User: The target is Activator of Hsp90 ATPase homologue 1/2-like C-terminal domain-containing protein: MATNISTILLNASLEKVWNTLTQPELVKQWQYGSDLITDWKIGNEIRFRNEWEGQVFEQWGTVLEVIPNQKIKYSLFFPRPELEDKPENYFIMSYILSEENHKIKLEIVQEDNRPGAAQEKPQDEQNPILQGLKTLIES

The starting design is an 86-residue minibinder: SEKEVMREVERIARELFRKQSEFVREYRASKRSSDDAEELFETPGELRDEALRELADYLKENNIKNTHTYLQYFFALSHLNFSASR

Predicted structure:
């Protein structure tokens, strides 16, 4: 079991941050063209879809928690060779919003339940994906 | 062997992460108000497409079957898993 936490502070409205995390058209911009497919209803599927040269690549899971303007949580399976599609092989992803000194604090928590999961260093906006997210939100 | 192919996928993903991190550092250091900075740098998405081509070429050159599985692993390493080294 490993828990990987990333934190960024955002100069934007709470609603803009929330929409950028949950609206497929915005998610597509900071996740390099990935299509988010979900209705954000607890218990229903969430899926990220990529297409490259006519092939489709997907990750999938289940929506676990949605608290408007505060939190989303979902499980997510990343297929790889020799990894079985079993509950213990799913990540648990959480996006948590709070206010801090007139800014929006975003915490992204990735729980890795896989056997041999490694603890990683905390990430911030120096991570390319998080920098793209921050740029999009603050644009 | 499958282990060798997996190591090559991981190498390409690590190199992609390194290049994308360099983009972030150079873009932030420039602090330019003009669009010229964007024209001088390959975007993180363009870098990923190049890495995908490199992987696809490796798989073809080495007659690796089941190419979809290895491309899928590359996407897993480069998506929301921030460290890509798994």
């Amino acid at each position: 079991m490993a828990t990987n936490i990333s934190t960024i502070l955002l100069n934007a409205s709470l609603e803009k941050v929330w929409n950028t995390l949950t609206q497929p058209e915005l998610v597509k911009q900071w996740q390099y063209g990935s299509d988010l497919i979900t209705d954000w209803k607890i218990g229903n599927e969430i899926r990220f879809r990529n297409e490259w040269e006519g092939q489709v690549f997907e990750q999938w899971g289940t929506v676990l928690e949605v608290i408007p303007n505060q939190k989303i949580k979902y499980s997510l399976f990343f297929p790889r060779p020799e990894l079985e599609d079993k509950p213990e092989n799913y990540f648990i992803m959480s996006y948590i919003l709070s206010e801090e000194n007139h800014k929006i604090k975003l915490e992204i928590v990735q729980e890795d339940n896989r056997p041999g999961a490694a603890q990683e260093k905390p990430q911030d906006e120096q991570n390319p994906i998080l920098q793209g997210l921050k740029t999009l939100i603050e644009s | 062997s499958e282990k060798e192919v997996m190591r090559e996928v991981e190498r390409i993903a690590r190199e992609l992460f390194r290049k994308q991190s360099e983009f972030v550092r150079e873009y932030r250091a420039s602090k330019r108000s003009s669009d010229d900075a964007e024209e001088l740098f390959e975007t993180p998405g363009e870098l990923r497409d190049e890495a995908l081509r490199e992987l696809a070429d490796y798989l073809k050159e080495n007659n690796i079957k089941n190419t979809h599985t290895y491309l899928q692993y590359f996407f897993a390493l480069s998506h929301l898993n921030f460290s890509a080294s798994r």

How does it sit?

Reply: Every structure and every gain, loss or tie here is computed, not measured. The binder's first helix lies against the target's Pro128 and Gln131, its second against Tyr32 and Trp52, and its third across Phe57 and the loop from Phe78 to Pro81. Its tail reaches Trp30, Gln31 and Glu120.

User: The binder's Leu52, in helix 2, packs against the target's Trp52. Would Leu52Tyr be worth keeping?

Reply: Not especially; predicted binding barely changes. Tyrosine touches both Trp52 and the target's Phe57, but the binder's Leu71 loses Trp52, so the larger ring may just redistribute the packing.

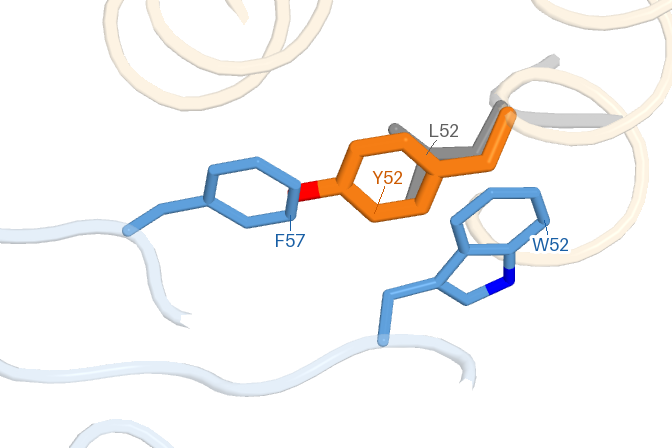
Leu52Tyr beside Trp52 and Phe57, with the old side chain gray, the new one orange and target residues blue. Only one of the repeated predictions is pictured each time, with dashes for its possible hydrogen bonds; the text goes by what most predictions agree on, which may be fewer bonds.

User: His68, in binder helix 3, touches the target's Gln55 and Phe57 and hydrogen-bonds to its Val56 backbone. Does His68Trp favour binding or disfavour it?

Reply: The prediction disfavours it. Tryptophan keeps the hydrogen bond and Phe57 but trades Gln55 for Pro79, and the binder shifts. The ring may be too bulky here.

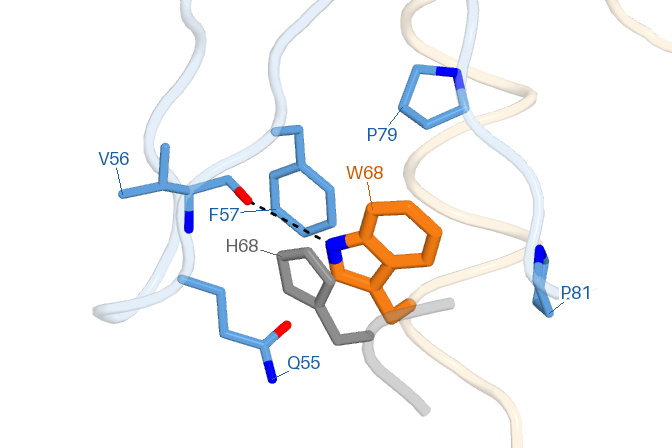
His68Trp with the target's Gln55, Val56, Phe57 and Pro79.

User: Nearby, the binder's Gln72 lies against the target's Phe57 and Pro79 and hydrogen-bonds to its Glu58 backbone. Is my colleague right that Gln72Val binds more poorly?

Reply: Yes, according to the prediction. Valine only grazes Pro79 and Arg80, and the binder moves. A short, nonpolar side chain cannot replace that hydrogen bond, which likely helps position the helix.

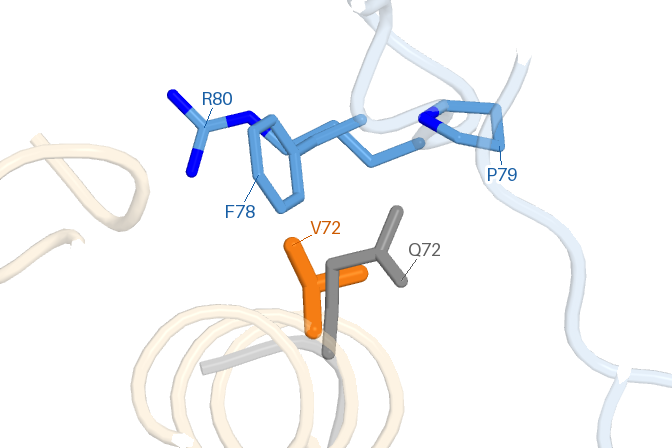
Gln72Val near the target's Phe78, Pro79 and Arg80, with the old binder overlaid on the new pose.

User: Val24, in binder helix 1, contacts the target's Gln126, Pro128 and Gln131. Is Val24Asn worth adopting?

Reply: Not particularly; modelled binding is similar. In a shifted pose, asparagine hydrogen-bonds to Gln131 and the Pro128 backbone, perhaps only offsetting lost packing.

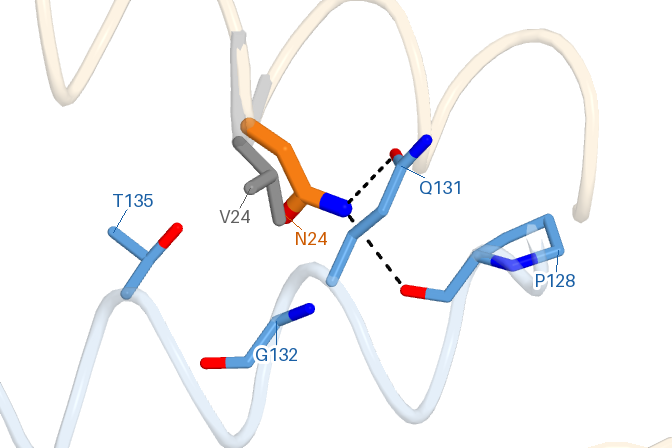
Val24Asn near the target's Pro128 and Gln131, with the old binder overlaid on the new pose.

User: Does Val24Ile, at that same site, help or hurt?

Reply: Neither, the prediction suggests. The binder shifts, and isoleucine meets the target's Thr135 and Leu136 instead, apparently an even exchange. The starting sequence remains the working design.

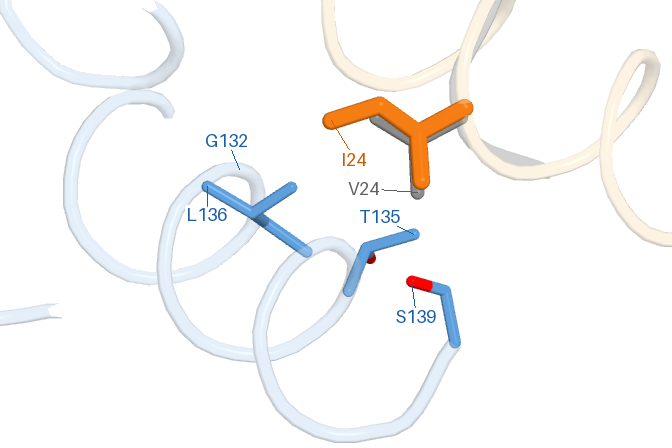
Val24Ile near the target's Thr135 and Leu136, with the old binder overlaid on the new pose.

User: Phe82, in the binder's tail, has no consistent contact. My colleague expects Phe82Gln to weaken binding. Do you agree?

Reply: No, it is predicted to bind more strongly, and becomes the working design. Glutamine rests against the target's Phe78 and hydrogen-bonds to Gln110, while the binder's Leu80 gains the target's Ile108 and its Phe41 gains Tyr32. An amide can make hydrogen bonds that phenylalanine cannot, which may help seat the tail.

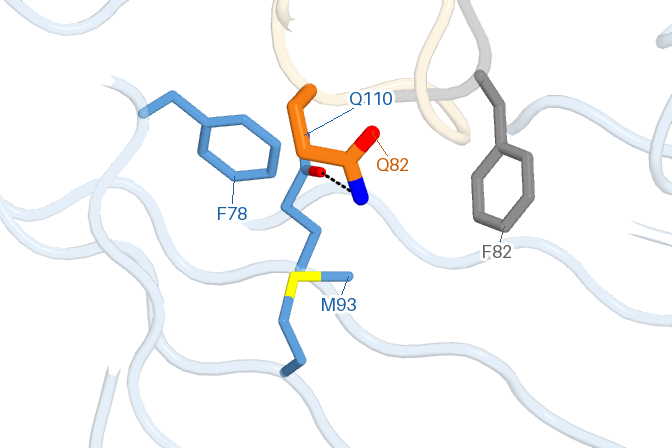
Phe82Gln near the target's Phe78 and Gln110, with the old binder overlaid on the new pose.

User: Arg25, in binder helix 1, only brushes the target's Gln126. Would Arg25Asn be worth keeping?

Reply: No, predicted binding declines. Asparagine grazes Gln131, and the binder's Phe41 loses the target's Trp30 and Tyr32. The local contacts don't explain this, though asparagine is generally less suited to helices than arginine.

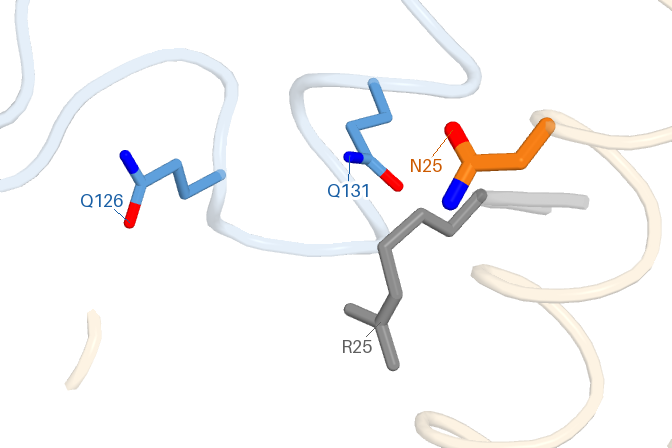
Arg25Asn beside the target's Gln126 and Gln131.

User: Pro44, in binder helix 2, rests on the target's Tyr32. Does Pro44Leu favour binding or disfavour it?

Reply: Neither, as modelled. Leucine also rests on Tyr32, so either nonpolar side chain seems adequate.

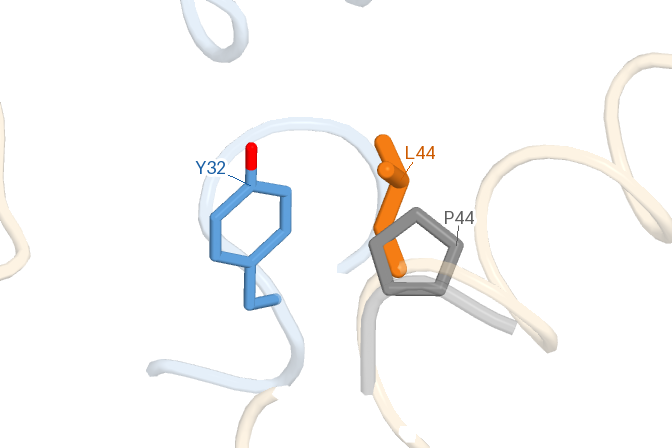
Pro44Leu against the target's Tyr32.

User: With Phe82Gln in place, the binder's Val24 packs only on the target's Gln131. Is my colleague right that Val24Ile binds more poorly in this background?

Reply: Yes, that is the prediction. The pose moves, isoleucine merely skims Gly132 and Thr135, and the binder's Met6 loses the target's Pro81. Since this substitution was neutral earlier, its effect probably depends on how the rest of the binder sits.

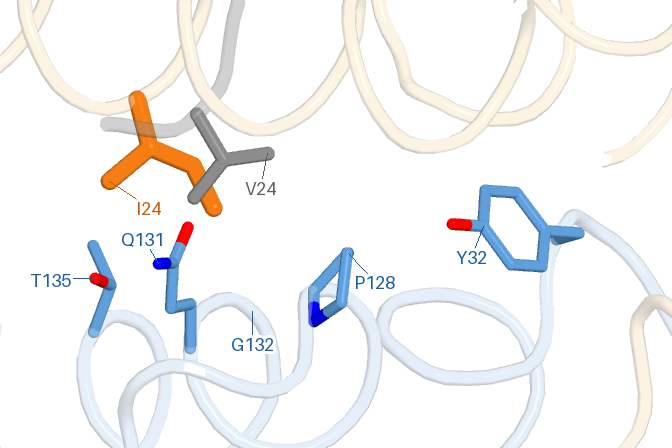
Val24Ile near the target's Gln131, Gly132 and Thr135.

User: In the working design, the tail's Arg86 sits near the target's Arg114, also positive. Should Arg86Asn be adopted?

Reply: There is little reason to; computed binding hardly moves. The like-charge pairing disappears and the residue's backbone hydrogen-bonds to the target's Arg80. A flexible chain end may contribute little either way.

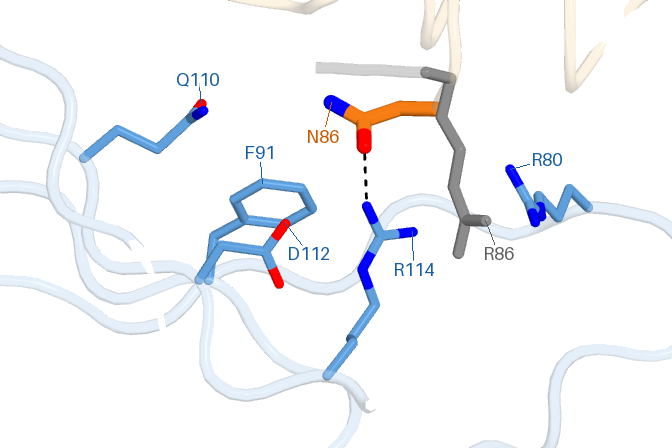
Arg86Asn near the target's Arg80 and Arg114.

User: Phe75, in binder helix 3, packs against the target's Asn50 and Phe57. Does Phe75Val help or hinder?

Reply: Neither, by the prediction. Valine reaches both residues, so an aromatic ring seems unnecessary.

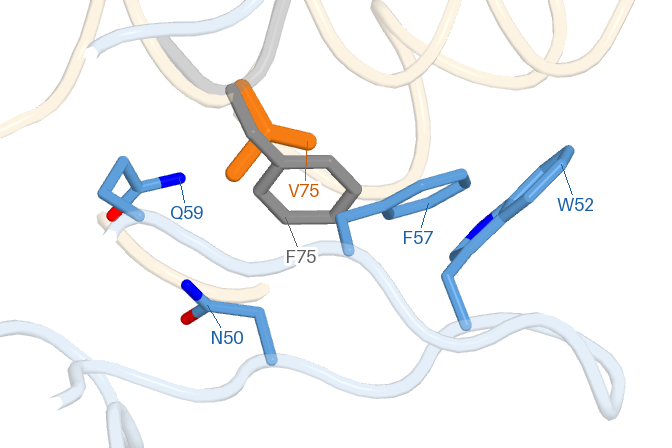
Phe75Val with the target's Asn50 and Phe57.

User: Phe17, in binder helix 1, touches the target's Asn127 and Pro128. My colleague thinks Phe17Met binds more poorly. Is that true?

Reply: No, predicted binding is comparable. Methionine loses Asn127 but keeps Pro128, and that nonpolar contact may be enough.

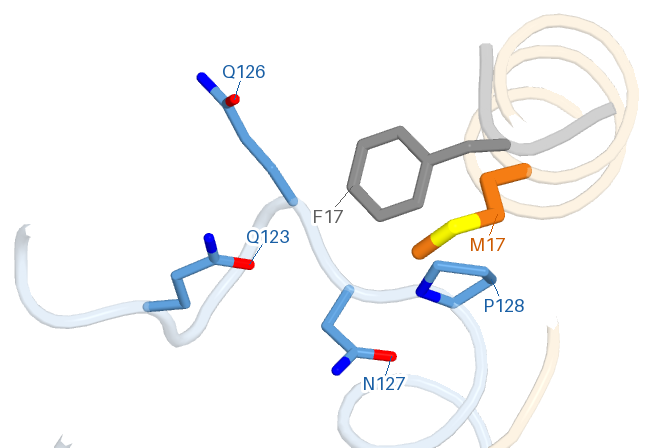
Phe17Met beside the target's Asn127 and Pro128.

User: Gly45, in binder helix 2, makes no lasting contact. Would Gly45Arg be worth keeping?

Reply: Yes, predicted binding improves, and this mutant becomes the working design. Arginine packs against the target's Tyr32 with no other contact changes. Its long side chain probably covers ring surface that glycine cannot reach, and replacing glycine may also steady the helix.

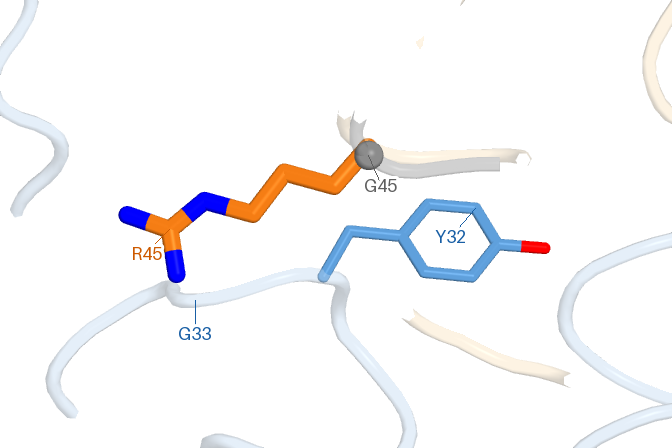
Gly45Arg beside the target's Tyr32 and Gly33.

User: Arg53, further along that helix, lies on the target's Trp52 and forms a salt bridge with its Glu53. Does Arg53Lys favour binding or disfavour it?

Reply: Neither, in the model. Lysine loses the salt bridge and hardly reaches Trp52. The bridge may be worth little, or new helix 3 contacts with the target's Glu58 and Arg80 may compensate.

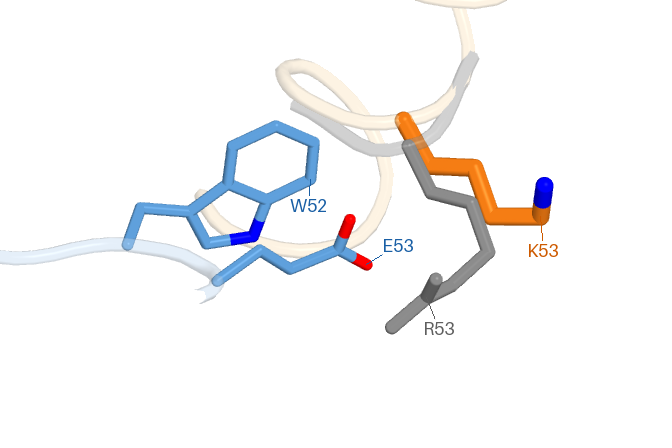
Arg53Lys near the target's Trp52 and Glu53.

User: Tyr70, in binder helix 3, packs against the target's Pro81. Is my colleague right to expect weaker binding from Tyr70Phe?

Reply: No, expected binding is much the same. The ring still meets Pro81, suggesting the hydroxyl is dispensable.

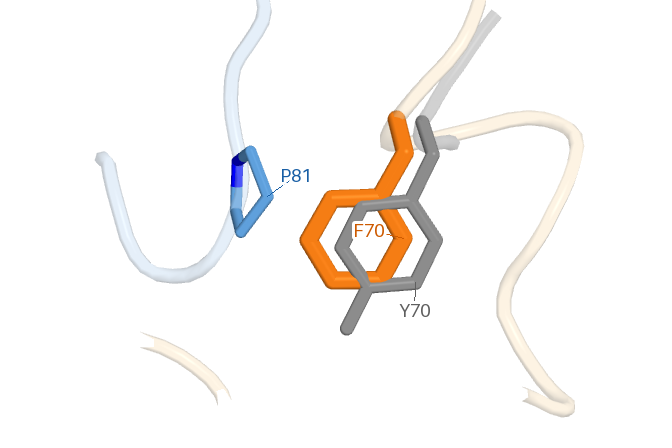
Tyr70Phe against the target's Pro81.

User: The binder's Leu52 still rests on the target's Trp52. Is Leu52Ile worth adopting?

Reply: Not especially; predicted binding stays level. Isoleucine keeps that contact. Together with the tyrosine result, this suggests that several hydrophobic shapes fit.

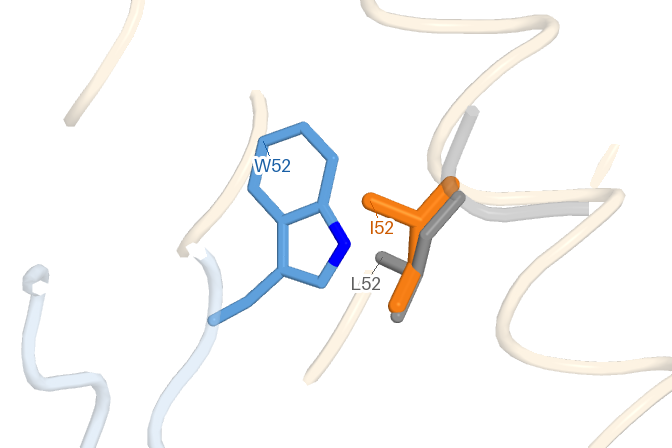
Leu52Ile against the target's Trp52.

User: Which design comes out best?

Reply: Phe82Gln + Gly45Arg, predicted to bind far better than the start: SEKEVMREVERIARELFRKQSEFVREYRASKRSSDDAEELFETPRELRDEALRELADYLKENNIKNTHTYLQYFFALSHLNQSASR

Its interface is modelled with confidence, although the tail sits differently than when Phe82Gln first appeared. The binder's Asn81 now touches the target's Phe78, Asn81 and Ser83 hydrogen-bond to Gln110, and Gln82 lies against Gln123. The benefit of Gln82 may therefore come from settling the whole tail rather than from one bond.

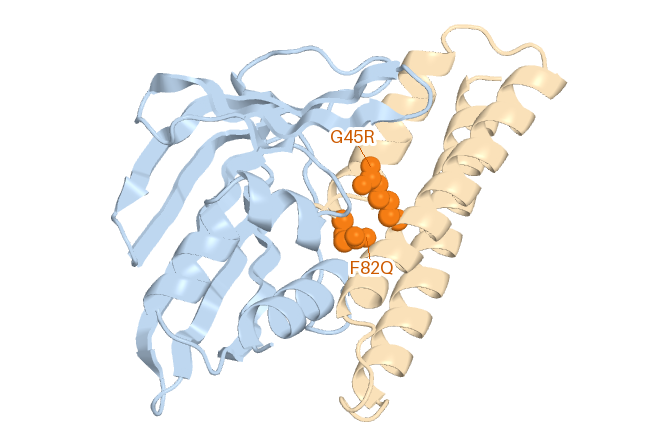
The final complex, with the target pale blue, the binder pale orange and the substituted side chains as orange spheres.

User: So what does this target want from a binder?

Reply: The predictions favour keeping helix 3 against the target's Phe57 and neighbouring strand, with His68 and Gln72 hydrogen-bonding to its backbone. They also favour a side chain that reaches the target's Tyr32 from binder position 45, as arginine does, and polar glutamine over phenylalanine at 82.

Binder positions 17, 44, 52, 70 and 75 supply packing and accept the other largely hydrophobic residues tried, with no predicted gain. Arg53 tolerates lysine, and Arg86 asparagine. The predictions argue against bulky tryptophan at 68, short valine at 72, asparagine at 25 and, once Gln82 is present, isoleucine at 24.